Designing a minibinder against a DUF4440 domain-containing protein

How does a small protein hold on to a surface that is both greasy and charged? Nonpolar side chains gain from being hidden from water, while charged ones resist burial unless they find a partner. Our target, a DUF4440 domain-containing protein, presents both kinds close together, where a helix lies beside a strand.

Here is the target's sequence: MTSKNTFKCLILFSFYFVAPFALSAQNANETPEKVSLATDFADRKAILKTIENFYIGDHTGSIKHKKLSMHEKGAYRYVNKDGEYRESTFQLDSDNADPNYKEELLSIEIYEKVALARLRLHQFRMEKPEYKLMILHKAGDAWKITSISWGFGITY

And here is the starting minibinder, 66 residues long: MSLLSTFLLMIPPDFEMDPSNEEFREIVKEYLEKFEGSEEILKEAGTPEERKAARAIYEALYGKKR

The two are predicted to dock like this:
């Protein structure tokens, strides 16, 4: 039960009128959603830079790096130890610093103009690592963090 | 973060690291130019995933493709 008779014309493309239709490759080039490796690499590089800028800003209090990495409409989102959801809008003009942790980027997943980054945090005074998720959005040519989410007490 | 772990984040997770793939070879070249030290990246291969990547990078740089 084959419904793709149009594909049969495709199969013998190696000797048809391939000169006017080197288009067998065009059909492969029209594979949807398959972003070139170069484009995907450029996105990952930009996201990595944004996350690095966040780390610098958060660690040192650098307002410049906070603004380079965090979207002004973004927020921290978390569940506290009493199980209550909390949200704190990013304060990009604050020079607060939190230097007592290290973070490790575990993965970046890209879905066109939105991305999910998974991070592991090692707080200097804690025995177990913590985990956070970053959502990033690409607006124009810039990737910005719009959400940083975590919970307490979860160990994997 | 190690340079090799950073490299692994620079490629899609489903991408086959094939040293004969032209796009992969171009990514390896660009990564090494921008992140320094091809030899340093090879020294950091500790996990199985990192060892697989180091092998693919080495073949992309020094292997015979033709």
């Amino acid at each position: 039960m084959t419904s793709k008779n149009t594909f049969k014309c495709l199969i013998l493309f190696s000797f048809y009128f391939v000169a006017p239709f080197a288009l067998s490759a065009q059909n492969a080039n029209e594979t949807p959603e398959k972003v070139s490796l170069a484009t995907d690499f450029a996105d990952r590089k930009a996201i990595l830079k944004t996350i690095e800028n966040f780390y610098i800003g958060d660690h040192t209090g650098s307002i410049k790096h906070k603004k380079l990495s965090m979207h002004e409409k973004g927020a921290y989102r978390y569940v506290n130890k009493d199980g209550e959801y909390r949200e704190s809008t990013f304060q990009l003009d604050s020079d607060n610093a939190d230097p007592n942790y290290k973070e490790e980027l575990l993965s970046i997943e890209i879905y066109e103009k939105v991305a999910l980054a998974r991070l592991r945090l090692h707080q200097f005074r804690m025995e177990k690592p913590e985990y956070k998720l970053m959502i990033l959005h690409k607006a124009g040519d810039a990737w910005k963090i719009t959400s940083i989410s975590w919970g307490f007490g979860i160990t994997y | 973060m190690s340079l090799l772990s950073t490299f692994l984040l620079m490629i899609p997770p489903d991408f086959e690291m094939d040293p004969s793939n032209e796009e992969f070879r171009e990514i390896v070249k660009e990564y090494l130019e921008k992140f320094e030290g091809s030899e340093e990246i090879l020294k950091e291969a500790g996990t199985p995933e990192e060892r697989k990547a180091a092998r693919a990078i080495y073949e992309a740089l020094y292997g015979k493709k033709r």

Every structure and binding effect here is computed rather than measured, and could be mistaken. Each candidate is made from the best design so far, the incumbent, and compared with it. We begin with an incumbent that cannot be placed on the target with any confidence.

Our first entry, Y31F, brings no predicted change in binding from the incumbent. The mutation removes a hydroxyl from an aromatic ring in the binder's second helix. Neither version has a dependable placement, so there are no contacts to compare, and we keep the starting design.

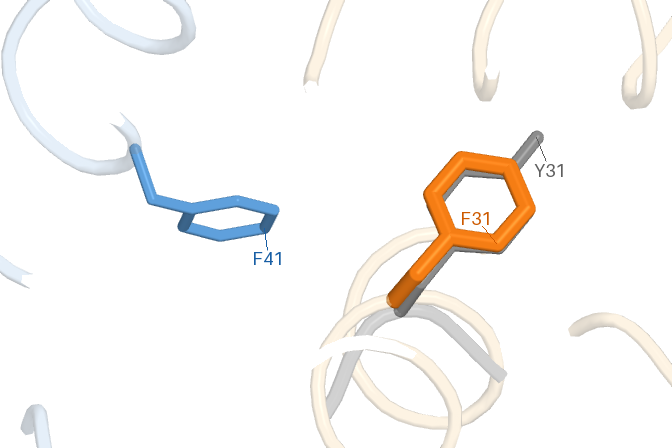
Binder mutation Y31F near target F41, with the old binder laid onto the new pose, the old side chain gray, the new one orange and the target's residues blue. Dashes in these pictures mark polar contacts in a single prediction; the text counts only contacts that most of the models share.

The candidate combining F24L and E30F is predicted to underperform the incumbent. Both mutations lie in the second helix, where one gives up a ring and the other trades a negative charge for a ring. The placement stays uncertain, and we cannot say which is responsible.

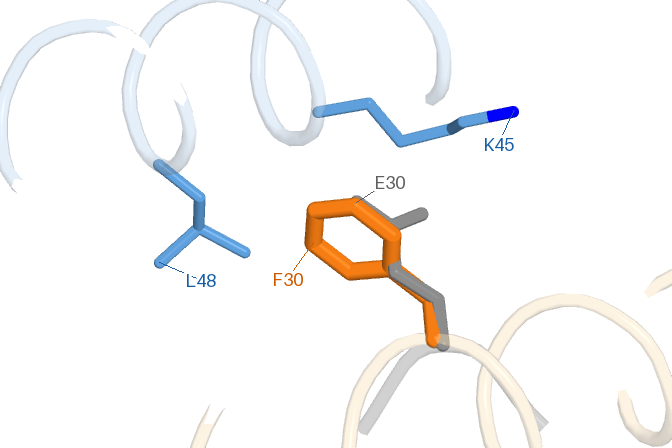
E30F near target K45 and L48, with the old binder laid onto the new pose.

The M10F candidate shows reduced binding in the prediction. Here, in the binder's first helix, a flexible methionine becomes a broad, rigid phenylalanine. The added nonpolar bulk does not settle the binder on the target, and no reliable contacts explain the decline.

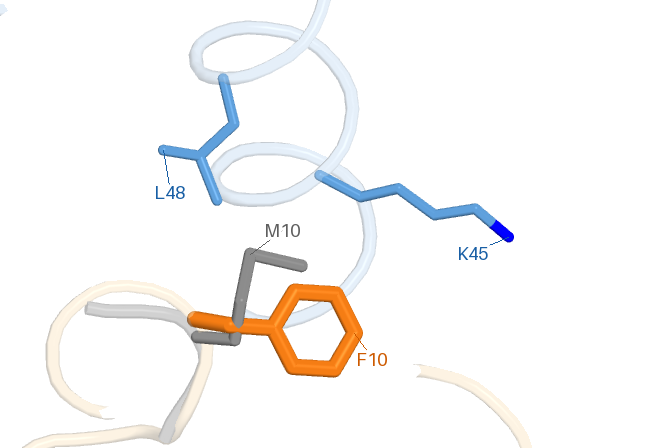
M10F near target K45 and L48, with the old binder superimposed on the new pose.

Set I11L against the incumbent, and the predicted advantage goes to the incumbent. This mutation moves a side-chain branch one carbon outward in the loop after the first helix. That might alter the loop's preferred shape, but with neither design securely placed, it is only a guess.

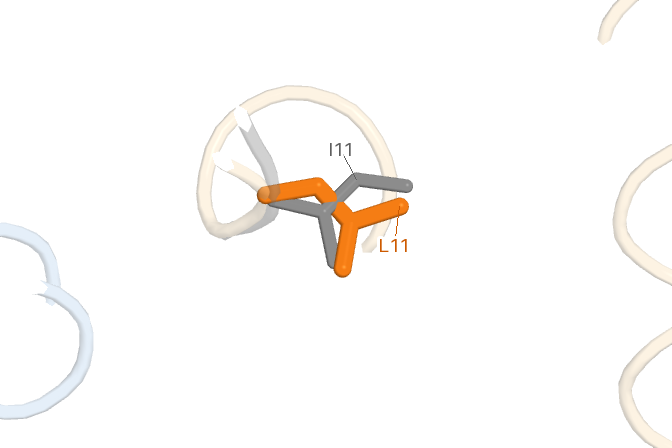
I11L, with the old binder laid onto the new pose and no target residue close enough to draw.

The computed binding call for L9Y is a loss. A leucine in the first helix becomes a longer aromatic residue with a polar tip. Where the binder sits is unclear both before and after, so the cause remains open.

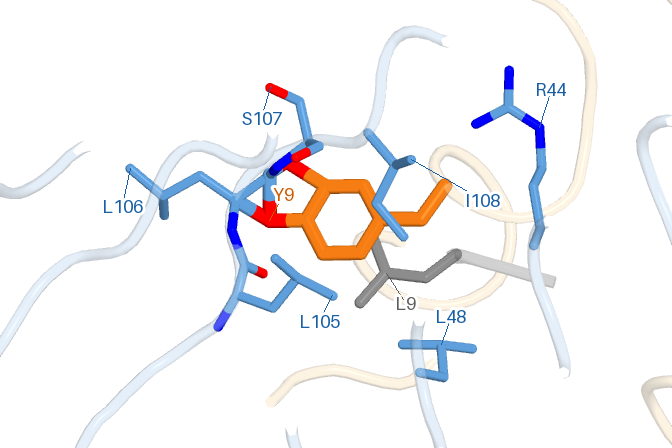
L9Y among target R44, L48, L105, L106, S107 and I108.

Here is the takeaway for P13V: predicted binding deteriorates. Proline restricts the backbone, so valine may loosen this binder loop, though we have no trustworthy contacts to support that idea. The starting design is still the incumbent.

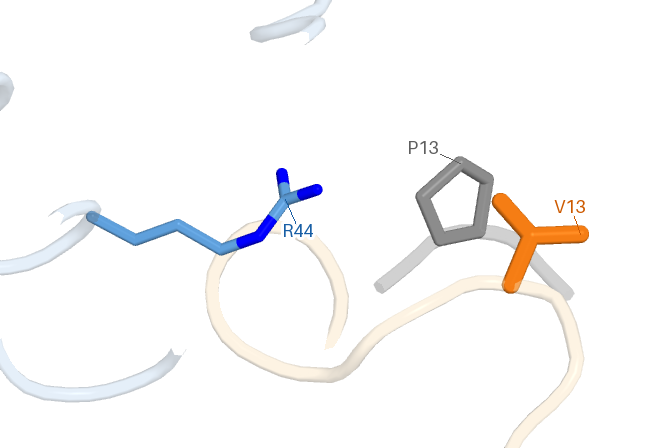
P13V beside target R44.

The next entry, M10L, is a predicted improvement on the incumbent. The binder now takes up a well-defined position, with L10 of its first helix nestled against target F41, R44, K45 and L48. Notice the spacing of those numbers: they trace one face of a helix. Phenylalanine and leucine supply nonpolar surface there, and so can arginine and lysine, whose charges sit at the ends of hydrocarbon stems. Leucine probably matches this patch in shape, and it has less flexibility to surrender than methionine. We carry M10L forward.

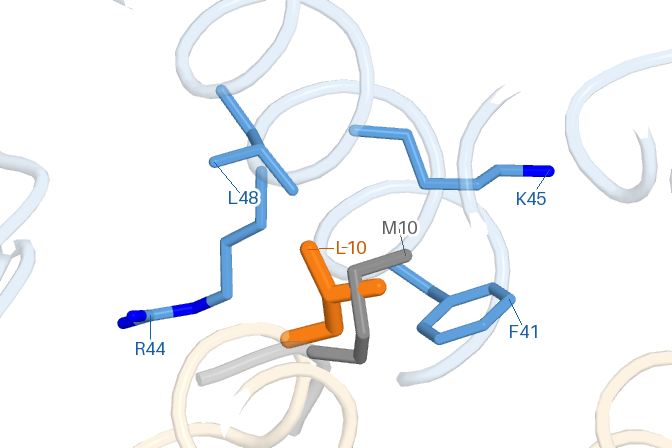
M10L among target F41, R44, K45 and L48, with the old binder laid onto the new pose.

With L3T and L9V together, modelled binding parallels the incumbent's. Both lie in the first helix, and position 3 makes no lasting contact with the target in either form. Binder L9 rests against target L105 and S107 on the strand and makes a backbone hydrogen bond to target R44. Valine preserves all of this and also touches target I108, while binder F7 picks up target F41. Position 9 thus appears to tolerate a smaller aliphatic residue, but the extra contacts bring no evident benefit, and neither mutation is kept.

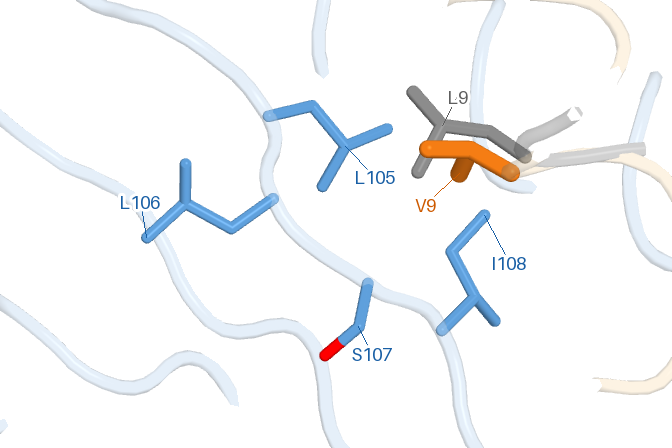
L9V beside target L105, L106, S107 and I108.

The candidate carrying L10Y and F24Y shows sharply reduced predicted binding. In the incumbent, binder L10 sits in the patch around target F41, while binder F24, in the second helix, only grazes target L37. With the two tyrosines, the defined placement disappears. A polar-tipped ring crowding the leucine's site is a plausible cause, but this pair does not isolate it.

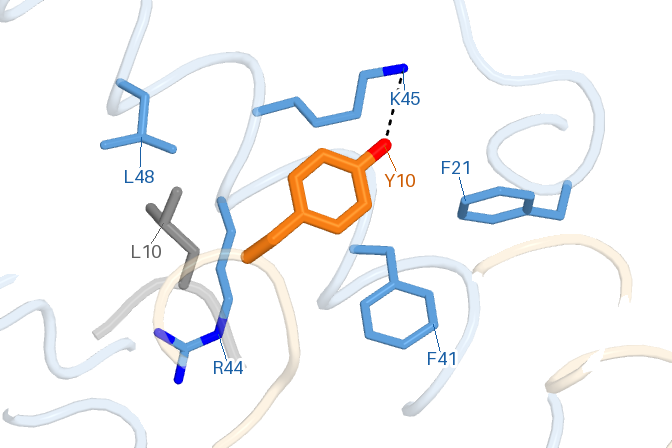
L10Y among target F21, F41, R44, K45 and L48.

Now compare L9Y, this time on the leucine-10 background, with the incumbent: the incumbent has a large predicted advantage. Binder L9 had its backbone bond to target R44 and its contact with target L105 and S107, whereas the tyrosine version cannot be reliably placed. Since valine was tolerated, we can infer that the space beside the strand suits a compact aliphatic group better than a long ring.

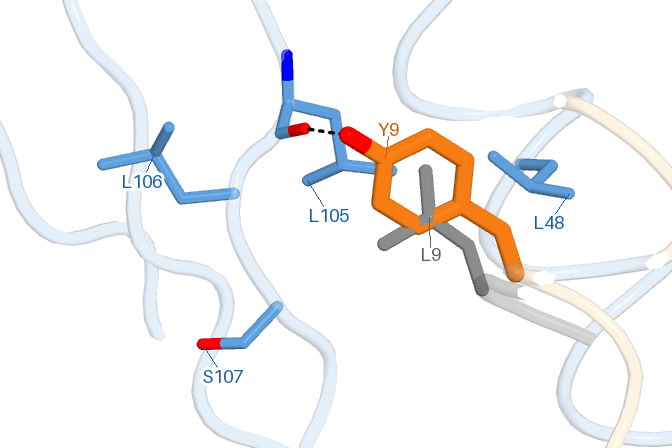
L9Y beside target L48, L105, L106 and S107.

The computed call for L10I is a heavy loss. Leucine's fit against target F41, R44, K45 and L48 gives way to an uncertain arrangement. These residues are isomers, so size and greasiness can hardly be the explanation. Isoleucine branches right next to the backbone, which probably puts its bulk where the patch cannot use it and may also suit the binder's helix less well.

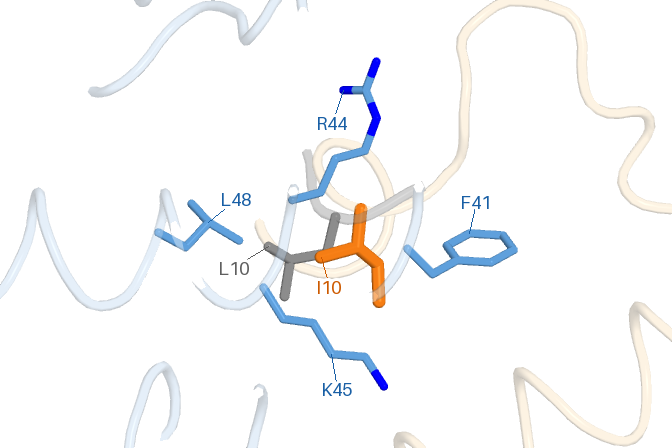
L10I among target F41, R44, K45 and L48.

The takeaway for T6A with L9E is that predicted binding deteriorates badly. In the first helix, T6 only brushed target L48, while L9 lay against target L105 and S107, and after the mutations no clear binding position remains. You might expect glutamate to welcome the nearby target R44, but the existing bond came from the backbone. Burying a charge against the strand may be costly, although T6A could share the blame.

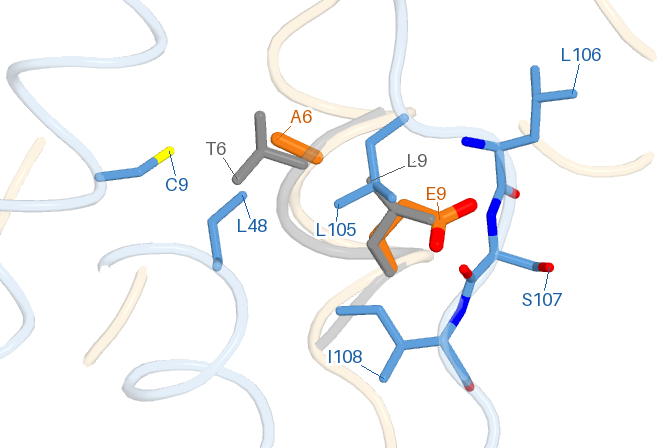
L9E and T6A near target C9, L48 and L105 through I108, with the candidate laid onto the earlier design's pose.

Our next entry, F15Y, improves on the incumbent in predicted binding. This binder loop residue leans on target L37 with or without the hydroxyl, so its own contacts do not explain the gain. The differences appear in the binder's second helix: E23 now meets target S36 and hydrogen-bonds to the backbone of target A38, F24 settles against target L37, and Y31 eases away from target F41. The hydroxyl may favor a small shift in how the binder sits. F15Y joins M10L in the incumbent.

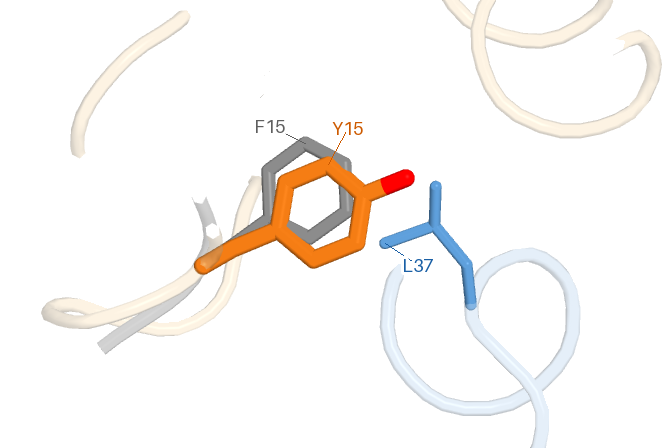
F15Y beside target L37.

The candidate with I27F and K34Y is predicted to underperform the incumbent by a wide margin. In the second helix, I27 was tucked against target L37 and F41, while K34 had no consistent partner on the target. The mutated binder has no dependable placement. A ring may be too bulky for the isoleucine's spot, but we cannot separate the two effects.

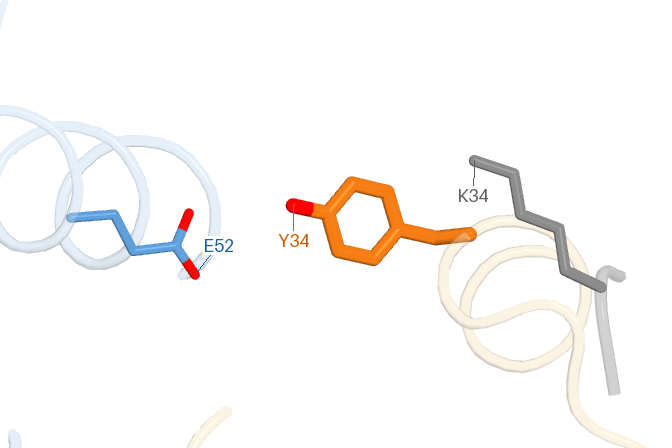
K34Y near target E52, with the candidate superimposed on the earlier design's pose.

The L10W candidate shows greatly reduced binding in the prediction. Where leucine lay against target F41, R44, K45 and L48, tryptophan leaves the binder without a settled position. Its double ring is probably too large, in keeping with the earlier setback for phenylalanine here.

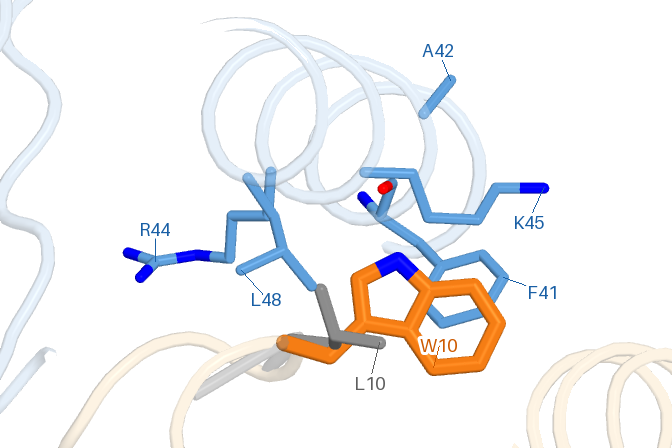
L10W among target F41, A42, R44, K45 and L48, with the candidate laid onto the earlier design's pose.

Put L10M against the incumbent, and the predicted advantage lies strongly with the incumbent. Restoring methionine does leave the binder in a defined position. It still touches target F41, K45 and L48, but loses target R44, and a new contact between binder M1 and target L105 does not compensate. This suggests that leucine's forked end fills the patch in a way an unbranched chain cannot.

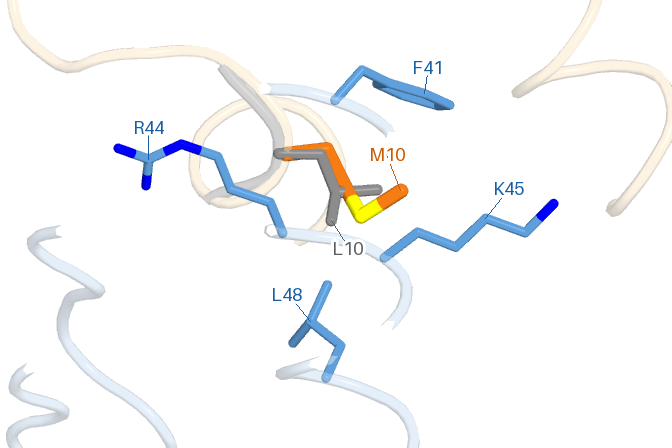
L10M among target F41, R44, K45 and L48.

The computed binding call for Y31F with K34Y is a gain. In the second helix, Y31 only skimmed target F41, and F31 now rests against it. K34 had no persistent contact, whereas Y34 lies against target K45. Removing a hydroxyl may make the first ring easier to bury, and the second can plausibly cover the lysine's hydrocarbon stem. Y31F alone was neutral, but in a binder with no settled position, and K34Y was never tried alone, so the credit belongs to the pair. We keep both.

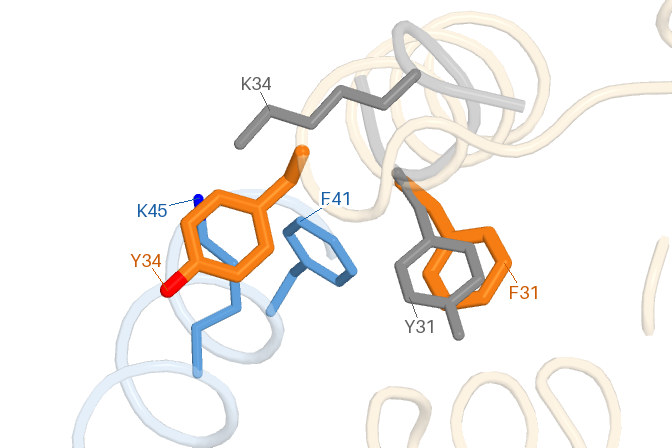
Y31F and K34Y beside target F41 and K45, with the old binder laid onto the new pose.

That candidate is the best overall, carrying M10L, F15Y, Y31F and K34Y. Its predicted binding is far better than the starting design's, and its interface is modelled with confidence.

Here is its sequence: MSLLSTFLLLIPPDYEMDPSNEEFREIVKEFLEYFEGSEEILKEAGTPEERKAARAIYEALYGKKR

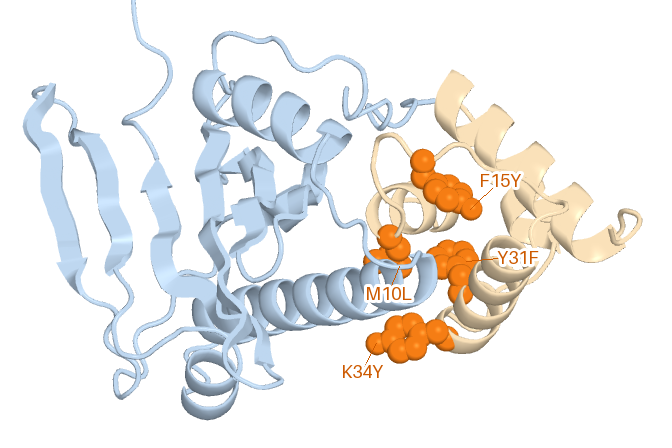
The whole final complex, with the target pale blue, the binder pale orange and the side chains that differ from the start shown as orange spheres.

So what does this target want? The predictions favor carefully shaped nonpolar contact along its helix. Most clearly, they favor leucine at binder position 10, which in the final design meets target F41, R44 and K45. Next door, position 9 does best with a compact aliphatic residue, leucine or valine, against target L105 and S107, with its backbone bonded to target R44.

The binder's loop and second helix extend that surface. Tyrosine is preferred at position 15, joining binder P12 and F24 around target L37, while binder I27 spans target L37 and F41. The aromatic pair F31 and Y34 is favored over target F41 and K45. Polar contacts complete the model, with binder E23 bonding to the backbone of target L37 and A38, and binder E30 touching target F41 and forming a salt bridge with target K45, though neither glutamate was tested alone.

The predictions argue against methionine, isoleucine or aromatic rings at binder position 10, against tyrosine at 9, and against the loop mutations I11L and P13V. Less certainly, because they came in pairs, they discourage glutamate at 9 and phenylalanine at 27. On this surface, predicted binding depends on the shape of a side chain and where it sits, and adding nonpolar bulk is not enough.